# Nanobody substitutions against a bacterial HotDog domain protein

The target is a bacterial acyl-CoA thioesterase-like N-terminal HotDog domain-containing protein.

Target sequence: MHEFNPFSINKPKFLDILGFSDFNLDKDNKTLELKFNASVDLTHSNDTIVQGGFVTAMLDSCMAQLVLALTNGQVNPLTLDINVQFLRPCTVGEILVRAKYIKEGRTIAYTSAELFQNNKIVASATATSKLV

Starting nanobody binder, numbered sequentially along the chain: QVQLVESGGGLVQPGGSLRLSCAASGFTRNPDLVNWYRQVPGQGLEWVTSIDLDGDTSYADSVKGRFTVSRDNPKSTVSLQMNSLKPEDTGVYYCMALNYDNPDDPHWGQGTQVTVSS

Backbone model:
Amino acid sequence: MHEFNPFSINKPKFLDILGFSDFNLDKDNKTLELKFNASVDLTHSNDTIVQGGFVTAMLDSCMAQLVLALTNGQVNPLTLDINVQFLRPCTVGEILVRAKYIKEGRTIAYTSAELFQNNKIVASATATSKLV
Amino acid sequence: QVQLVESGGGLVQPGGSLRLSCAASGFTRNPDLVNWYRQVPGQGLEWVTSIDLDGDTSYADSVKGRFTVSRDNPKSTVSLQMNSLKPEDTGVYYCMALNYDNPDDPHWGQGTQVTVSS
């Protein structure tokens, strides 16, 4: 199994705000899954629908953590842009996010992520990141 | 006019079973998504299970293998079979219904109490 786990030593504190609960890194396929338990604190006024900015943060963090996990924390991805399509309402509850590379360049990474609830895609994103 | 009513709660001993029902009325069509939540004393609202119009289901880890959600679209009801109940399952159980074409209008029931205690 993995010897280095960036979530055990240097986990960003904001992941706890988002409800982070678990991860699964697949080094062979170069994918990362993150699980979140979204609370009512992430909702707008109807107490049920997670605000789109938090959905975006979950997607972005998964793509960034993918790079960190695969490089054992040696490469810090700095998000330059992110494009998100919101396909279904995201509700309070369990969320799965999966990220992968579109293209891994020397100084720029292109990644994508999909966010799922109840086995349905809720949102998708692409991002570019500067590798430092 | 849209209304959800939960029923079937009660007092049960550990290891017992209960079947909750969520009856929907006033919807122009069956909801796209029905979630069960529970309010545990001293804690926030906890998601328990989801069922969508296609019949796909998902469950919180704490209830997998013990709880089963199902829906009967002709009768506009969703049921939650709860087996092997534990004291930590105690709480007020709410159903919530949502149509994806009107996501700013979730509808909640008033809740039904489940108490698991010796």

Every structure and binding effect described here is computed rather than measured.

## p.Thr57Ser/p.Asn102Asp

Q: What do these substitutions in CDR2 and CDR3 do to the starting binder?

A: Predicted affinity is higher, making this mutant the running best. The contacts do not explain why: binder position 57 only grazes target Asn118 before and after, and position 102 has no lasting contact either way.

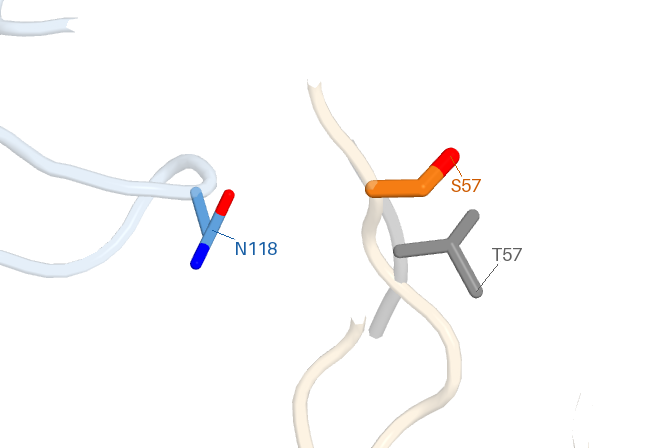
Binder p.Thr57Ser near target Asn118, with the old side chain gray, the new one orange and target residues blue. Dashes in these pictures mark polar contacts in a single prediction; the text follows the consensus of the predictions, so the two can differ.

## p.Ser50Asn/p.Ser58Gly

Q: How does this CDR2 mutant compare with the running best?

A: The modelled interaction gets stronger, and both substitutions are kept. Binder Ser50 only brushed target Val92 and Asn118, whereas the longer Asn50 hydrogen-bonds to Asn118. Gly58 gives up serine's packing on target Glu94 and its bond to Asn118, but the backbones of binder Asp56 and Tyr59 now bond to Asn118 and Glu94, respectively. Losing a side chain may let the backbone approach more closely.

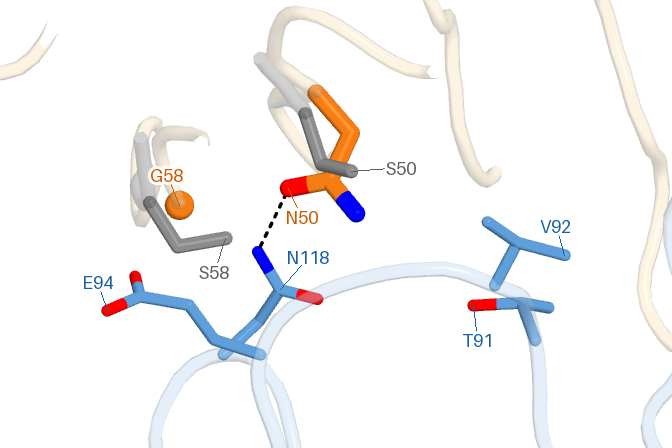
Binder p.Ser50Asn/p.Ser58Gly with target Thr91, Val92, Glu94 and Asn118.

## p.Asp56Glu/p.Gly58Asn/p.Tyr100Asn

Q: What follows from lengthening two CDR2 residues and shrinking one in CDR3?

A: Predicted affinity is far lower, and no reliable pose emerges. In the running best, binder Asp56 meets target Asn118 and Lys120, Gly58 skims Glu94 and Asn118, and Tyr100 rests on Arg88 and Pro89. Crowding in CDR2 or loss of the ring could be responsible.

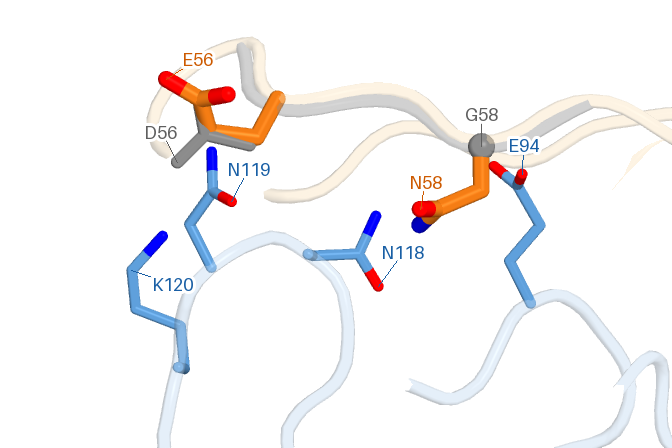
Binder p.Asp56Glu/p.Gly58Asn laid onto the earlier pose, with target Glu94, Asn118, Asn119 and Lys120.

## p.Gly58Ser/p.Tyr100Met

Q: What if serine returns to binder position 58 and methionine enters CDR3?

A: The pair is predicted to diminish binding and is dropped. Ser58 recovers its contacts with target Glu94 and Asn118, but binder Tyr59 loses its backbone bond to Glu94, again suggesting that glycine makes room for it. Met100 keeps tyrosine's packing on target Pro89 but not on Arg88.

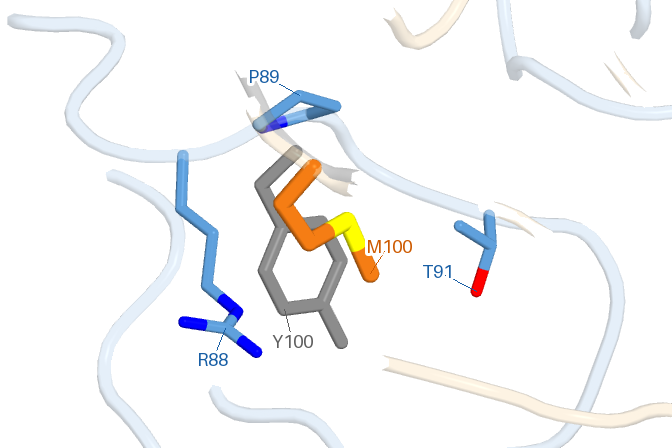
Binder p.Tyr100Met with target Arg88, Pro89 and Thr91.

## p.Asp56Ser/p.Tyr59Thr/p.Leu98Phe

Q: How do smaller CDR2 residues and a new CDR3 ring fare?

A: Together they are predicted to boost binding, and this mutant becomes the running best. Binder Ser56 still lies against target Asn118 but loses aspartate's backbone bond to it and the salt bridge to Lys120. Thr59 retains the backbone bond to target Glu94. Where Leu98 grazed target Ile49 and Thr91, Phe98 packs against Thr48 and Ile49, probably covering more nonpolar surface.

Elsewhere, binder Asp52 gains a salt bridge to target Arg88, and both Asp52 and the Gly58 backbone bond to Asn118. Binder Met96, Tyr100 and Pro103 lose packing on target Thr48, Arg88 and Pro89, respectively. No single substitution can be credited.

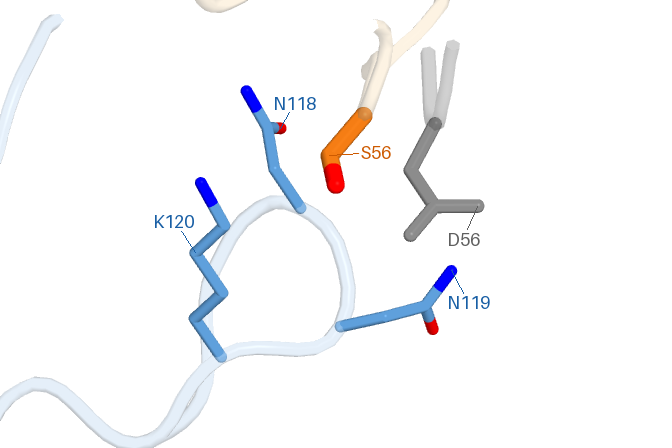
Binder p.Asp56Ser with target Asn118, Asn119 and Lys120.

## p.Asn50Lys/p.Asp54Tyr

Q: What happens when CDR2 gains a positive charge and loses a negative one?

A: The modelled interaction gets much weaker, with no dependable placement. The mutant replaces binder Asn50, which bonds to target Asn118, and Asp54, which pairs with Lys120. A more positive CDR2 plausibly suits the target's Arg88 and Lys120 poorly.

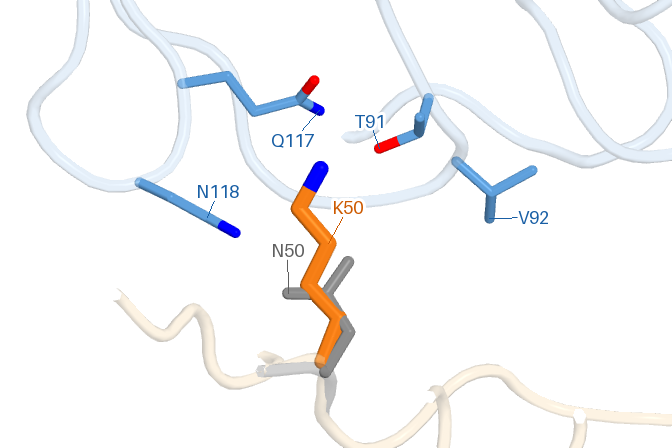
Binder p.Asn50Lys laid onto the earlier pose, with target Thr91, Val92, Gln117 and Asn118.

## p.Asp54Tyr/p.Met96Phe

Q: What about the same CDR2 tyrosine with a phenylalanine in CDR3?

A: Predicted affinity is again far lower, and the pose is uncertain. Binder Met96 only brushes target Asp47 and Thr48, so the lost charge opposite Lys120 is the likelier cause, although a rigid ring at 96 might also fit badly.

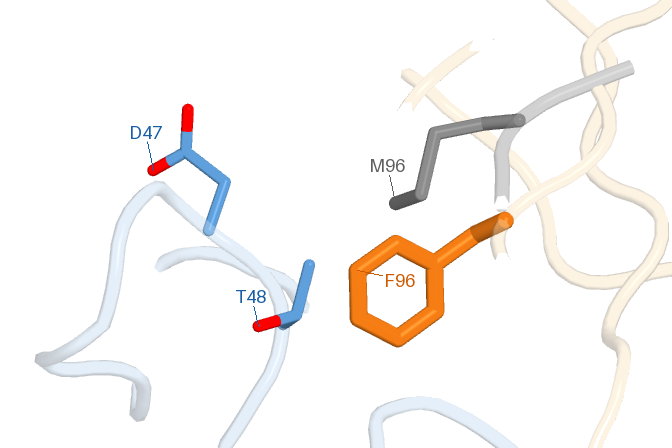
Binder p.Met96Phe with target Asp47 and Thr48.

## p.Ser56His/p.Gly58Asn

Q: How does the binder respond to larger polar residues in CDR2?

A: They are predicted to diminish binding sharply, leaving no trustworthy pose. Binder Ser56 sits against target Asn118, and the Gly58 backbone bonds to the same residue. Extra bulk may obstruct this close approach.

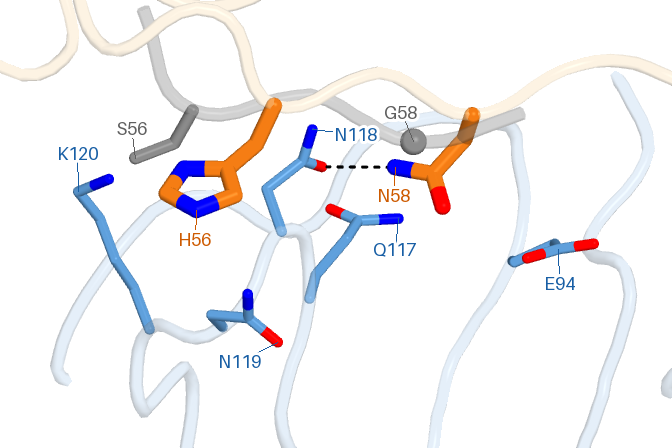
Binder p.Ser56His/p.Gly58Asn with target Glu94, Gln117, Asn118, Asn119 and Lys120.

## p.Leu33Ser/p.Asp54Ile

Q: What comes of a polar residue in CDR1 and a nonpolar one in CDR2?

A: A much weaker modelled interaction results, without a settled pose. Binder Leu33 packs against target Thr91, which serine would cover less well, and Ile54 cannot replace aspartate's salt bridge to target Lys120. Either loss could matter.

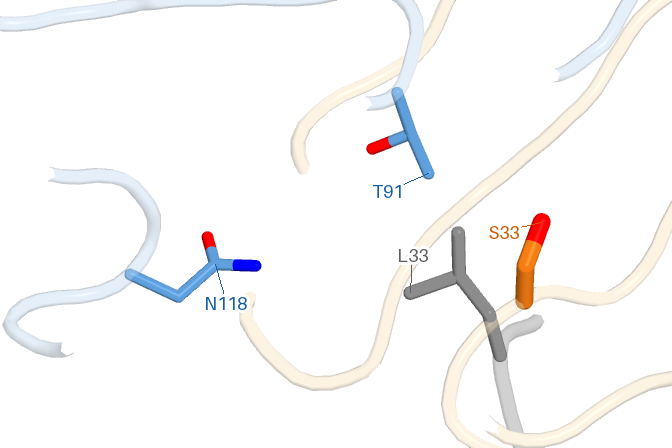
Binder p.Leu33Ser with target Thr91 and Asn118.

## p.Asp52Trp/p.Asp54Tyr

Q: What if aromatic rings replace both CDR2 aspartates?

A: Predicted affinity is much lower, and the binder cannot be placed reliably. Its Asp52 pairs with target Arg88 and Lys120 and bonds to Asn118, while its Asp54 also pairs with Lys120. Bulky neutral rings presumably cannot satisfy this positive patch.

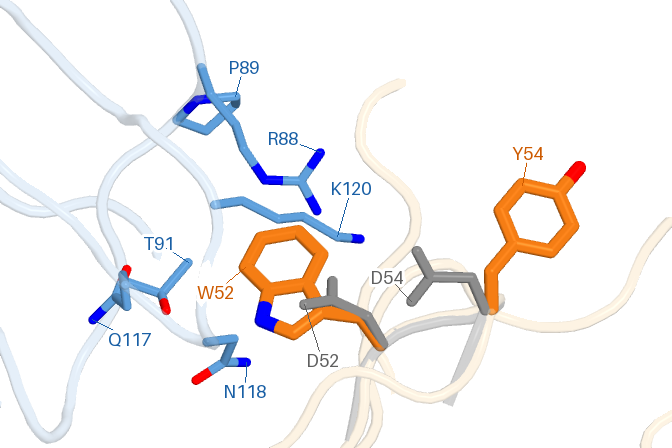
Binder p.Asp52Trp/p.Asp54Tyr laid onto the earlier pose, with target Arg88, Pro89, Thr91, Gln117, Asn118 and Lys120.

## p.Asp52His/p.Ser57Leu/p.Asp104Ser

Q: How does this mutant, spanning CDR2 and CDR3, perform?

A: The modelled interaction gets far weaker, and no convincing pose remains. Histidine removes binder Asp52's charge opposite target Arg88 and Lys120, a likely cost. The other substitutions may contribute, since binder Ser57 skims target Asn118, and Asp104 leans on Ser45 and bonds through its backbone to Asn46.

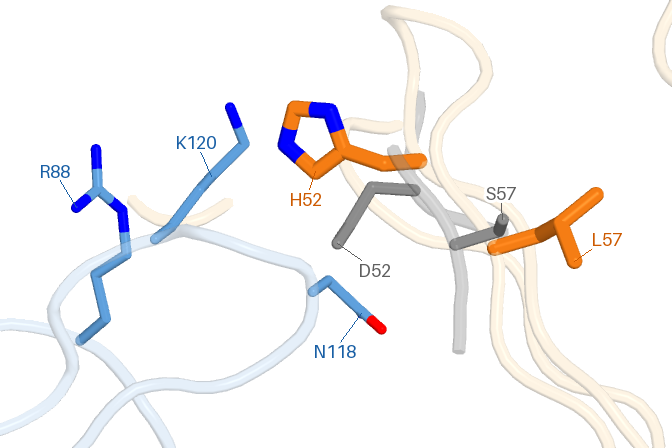
Binder p.Asp52His/p.Ser57Leu with target Arg88, Asn118 and Lys120.

## p.Ser56Tyr/p.Gly58Asp/p.Phe98Ile

Q: What if CDR2 gains a ring and an acid while CDR3 loses a ring?

A: This combination is predicted to diminish binding greatly. Binder Tyr56 extends serine's packing on target Asn118 to Asn119. Asp58 bonds to the backbone of target Glu94 but brings like charges together. Ile98 merely brushes target Thr48, Ile49 and Thr91, in place of phenylalanine's packing.

Binder Asn50 and Asp52 lose their bonds to target Asn118, and Asp52 parts from Arg88. New contacts from binder Tyr37, Met96 and Pro103 apparently cannot compensate.

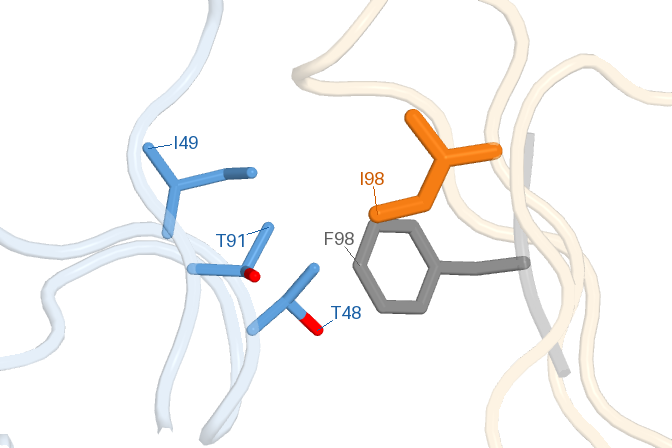
Binder p.Phe98Ile with target Thr48, Ile49 and Thr91.

## p.Pro103Ser/p.Asp104Leu

Q: What is the effect of replacing these CDR3 neighbours?

A: Predicted affinity is lower. Binder Pro103 packs against target Ser45 and Ile49 and bonds through its backbone to Thr48, whereas Ser103 just grazes Asn46. Leu104 takes over the Thr48 and Ile49 contacts, abandoning aspartate's contacts with target Ser45 and Asn46, and binder Asp105 now bonds to Asn46. The loop seems to shift, perhaps because proline held its shape.

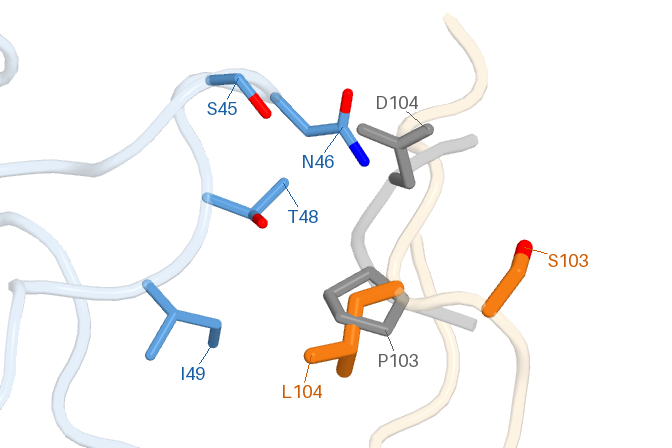
Binder p.Pro103Ser/p.Asp104Leu with target Ser45, Asn46, Thr48 and Ile49.

## p.Leu33Ile/p.Asp54Pro

Q: How does a leucine isomer in CDR1 fare alongside a proline in CDR2?

A: The modelled interaction gets much weaker. Binder Ile33 packs against target Thr91 as leucine did, but Pro54 only grazes Lys120, losing the salt bridge. Binder Asp52 also loses its links to target Arg88 and Asn118, so proline may distort the loop as well as remove a charge.

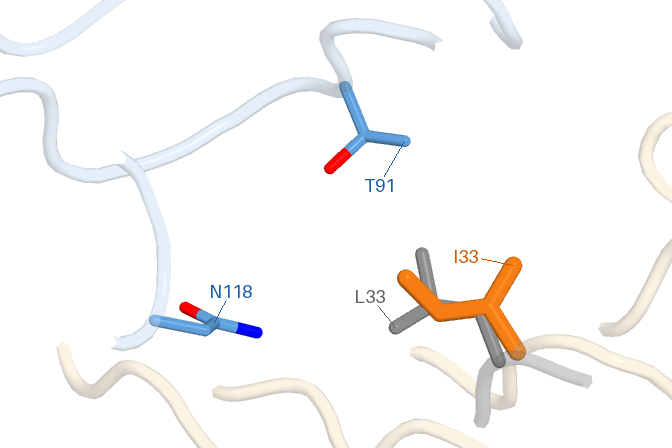
Binder p.Leu33Ile with target Thr91 and Asn118.

## p.Ser56Leu/p.Tyr100Glu

Q: What do a nonpolar residue in CDR2 and an acid in CDR3 bring?

A: They are predicted to diminish binding severely, and the pose becomes unreliable. Leucine may crowd target Asn118 where binder Ser56 fits, and glutamate is probably a poor substitute for binder Tyr100's ring against target Pro89.

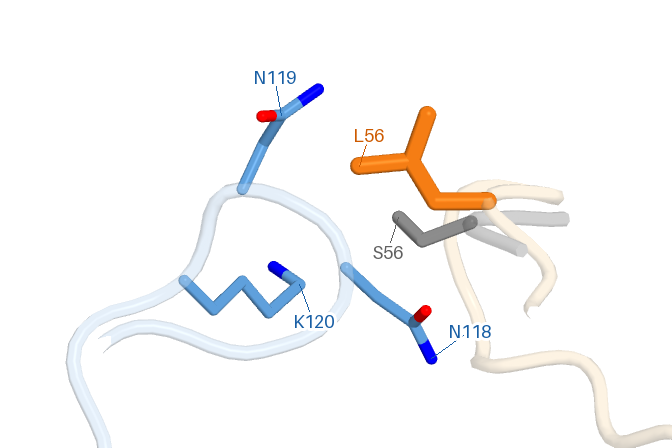
Binder p.Ser56Leu with target Asn118, Asn119 and Lys120.

## The overall best design

The best design carries p.Ser50Asn/p.Asp56Ser/p.Thr57Ser/p.Ser58Gly/p.Tyr59Thr/p.Leu98Phe/p.Asn102Asp. Its predicted affinity is far higher than the starting binder's, and its interface is modelled with confidence.

Final sequence: QVQLVESGGGLVQPGGSLRLSCAASGFTRNPDLVNWYRQVPGQGLEWVTNIDLDGSSGTADSVKGRFTVSRDNPKSTVSLQMNSLKPEDTGVYYCMAFNYDDPDDPHWGQGTQVTVSS

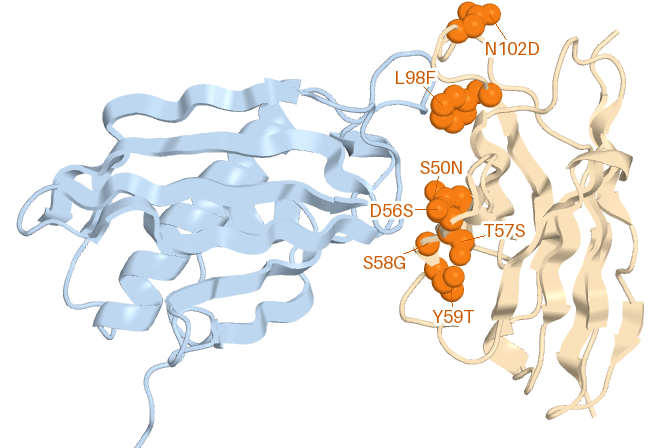
The whole final complex, with the target pale blue, the binder pale orange and side chains that differ from the start as orange spheres.

## What this target wants from a binder

Substitutions always came in groups, so preferences at single positions are inferences. In CDR2, the predictions favor acids at binder positions 52 and 54, facing the target's Arg88 and Lys120. Around target Asn118, they favor a hydrogen-bonding Asn50, a small Ser56 and Gly58, with the backbone of position 59 reaching Glu94.

They also favor nonpolar packing on the target's loops: binder Leu33 on Thr91, Phe98 on Thr48 and Ile49, Tyr100 on Pro89, and Pro103 on Ser45 and Ile49, with the backbone of binder Asp104 bonded to Asn46. The binder's framework, never varied, adds Trp47 against target Val92 and Gly93, and salt bridges from Asp61 and Lys64 to target Lys35 and Glu94, respectively.

The predictions argue against removing the acid at binder position 52 or 54, adding bulk at 56 or 58, and replacing Phe98, Tyr100 or Pro103.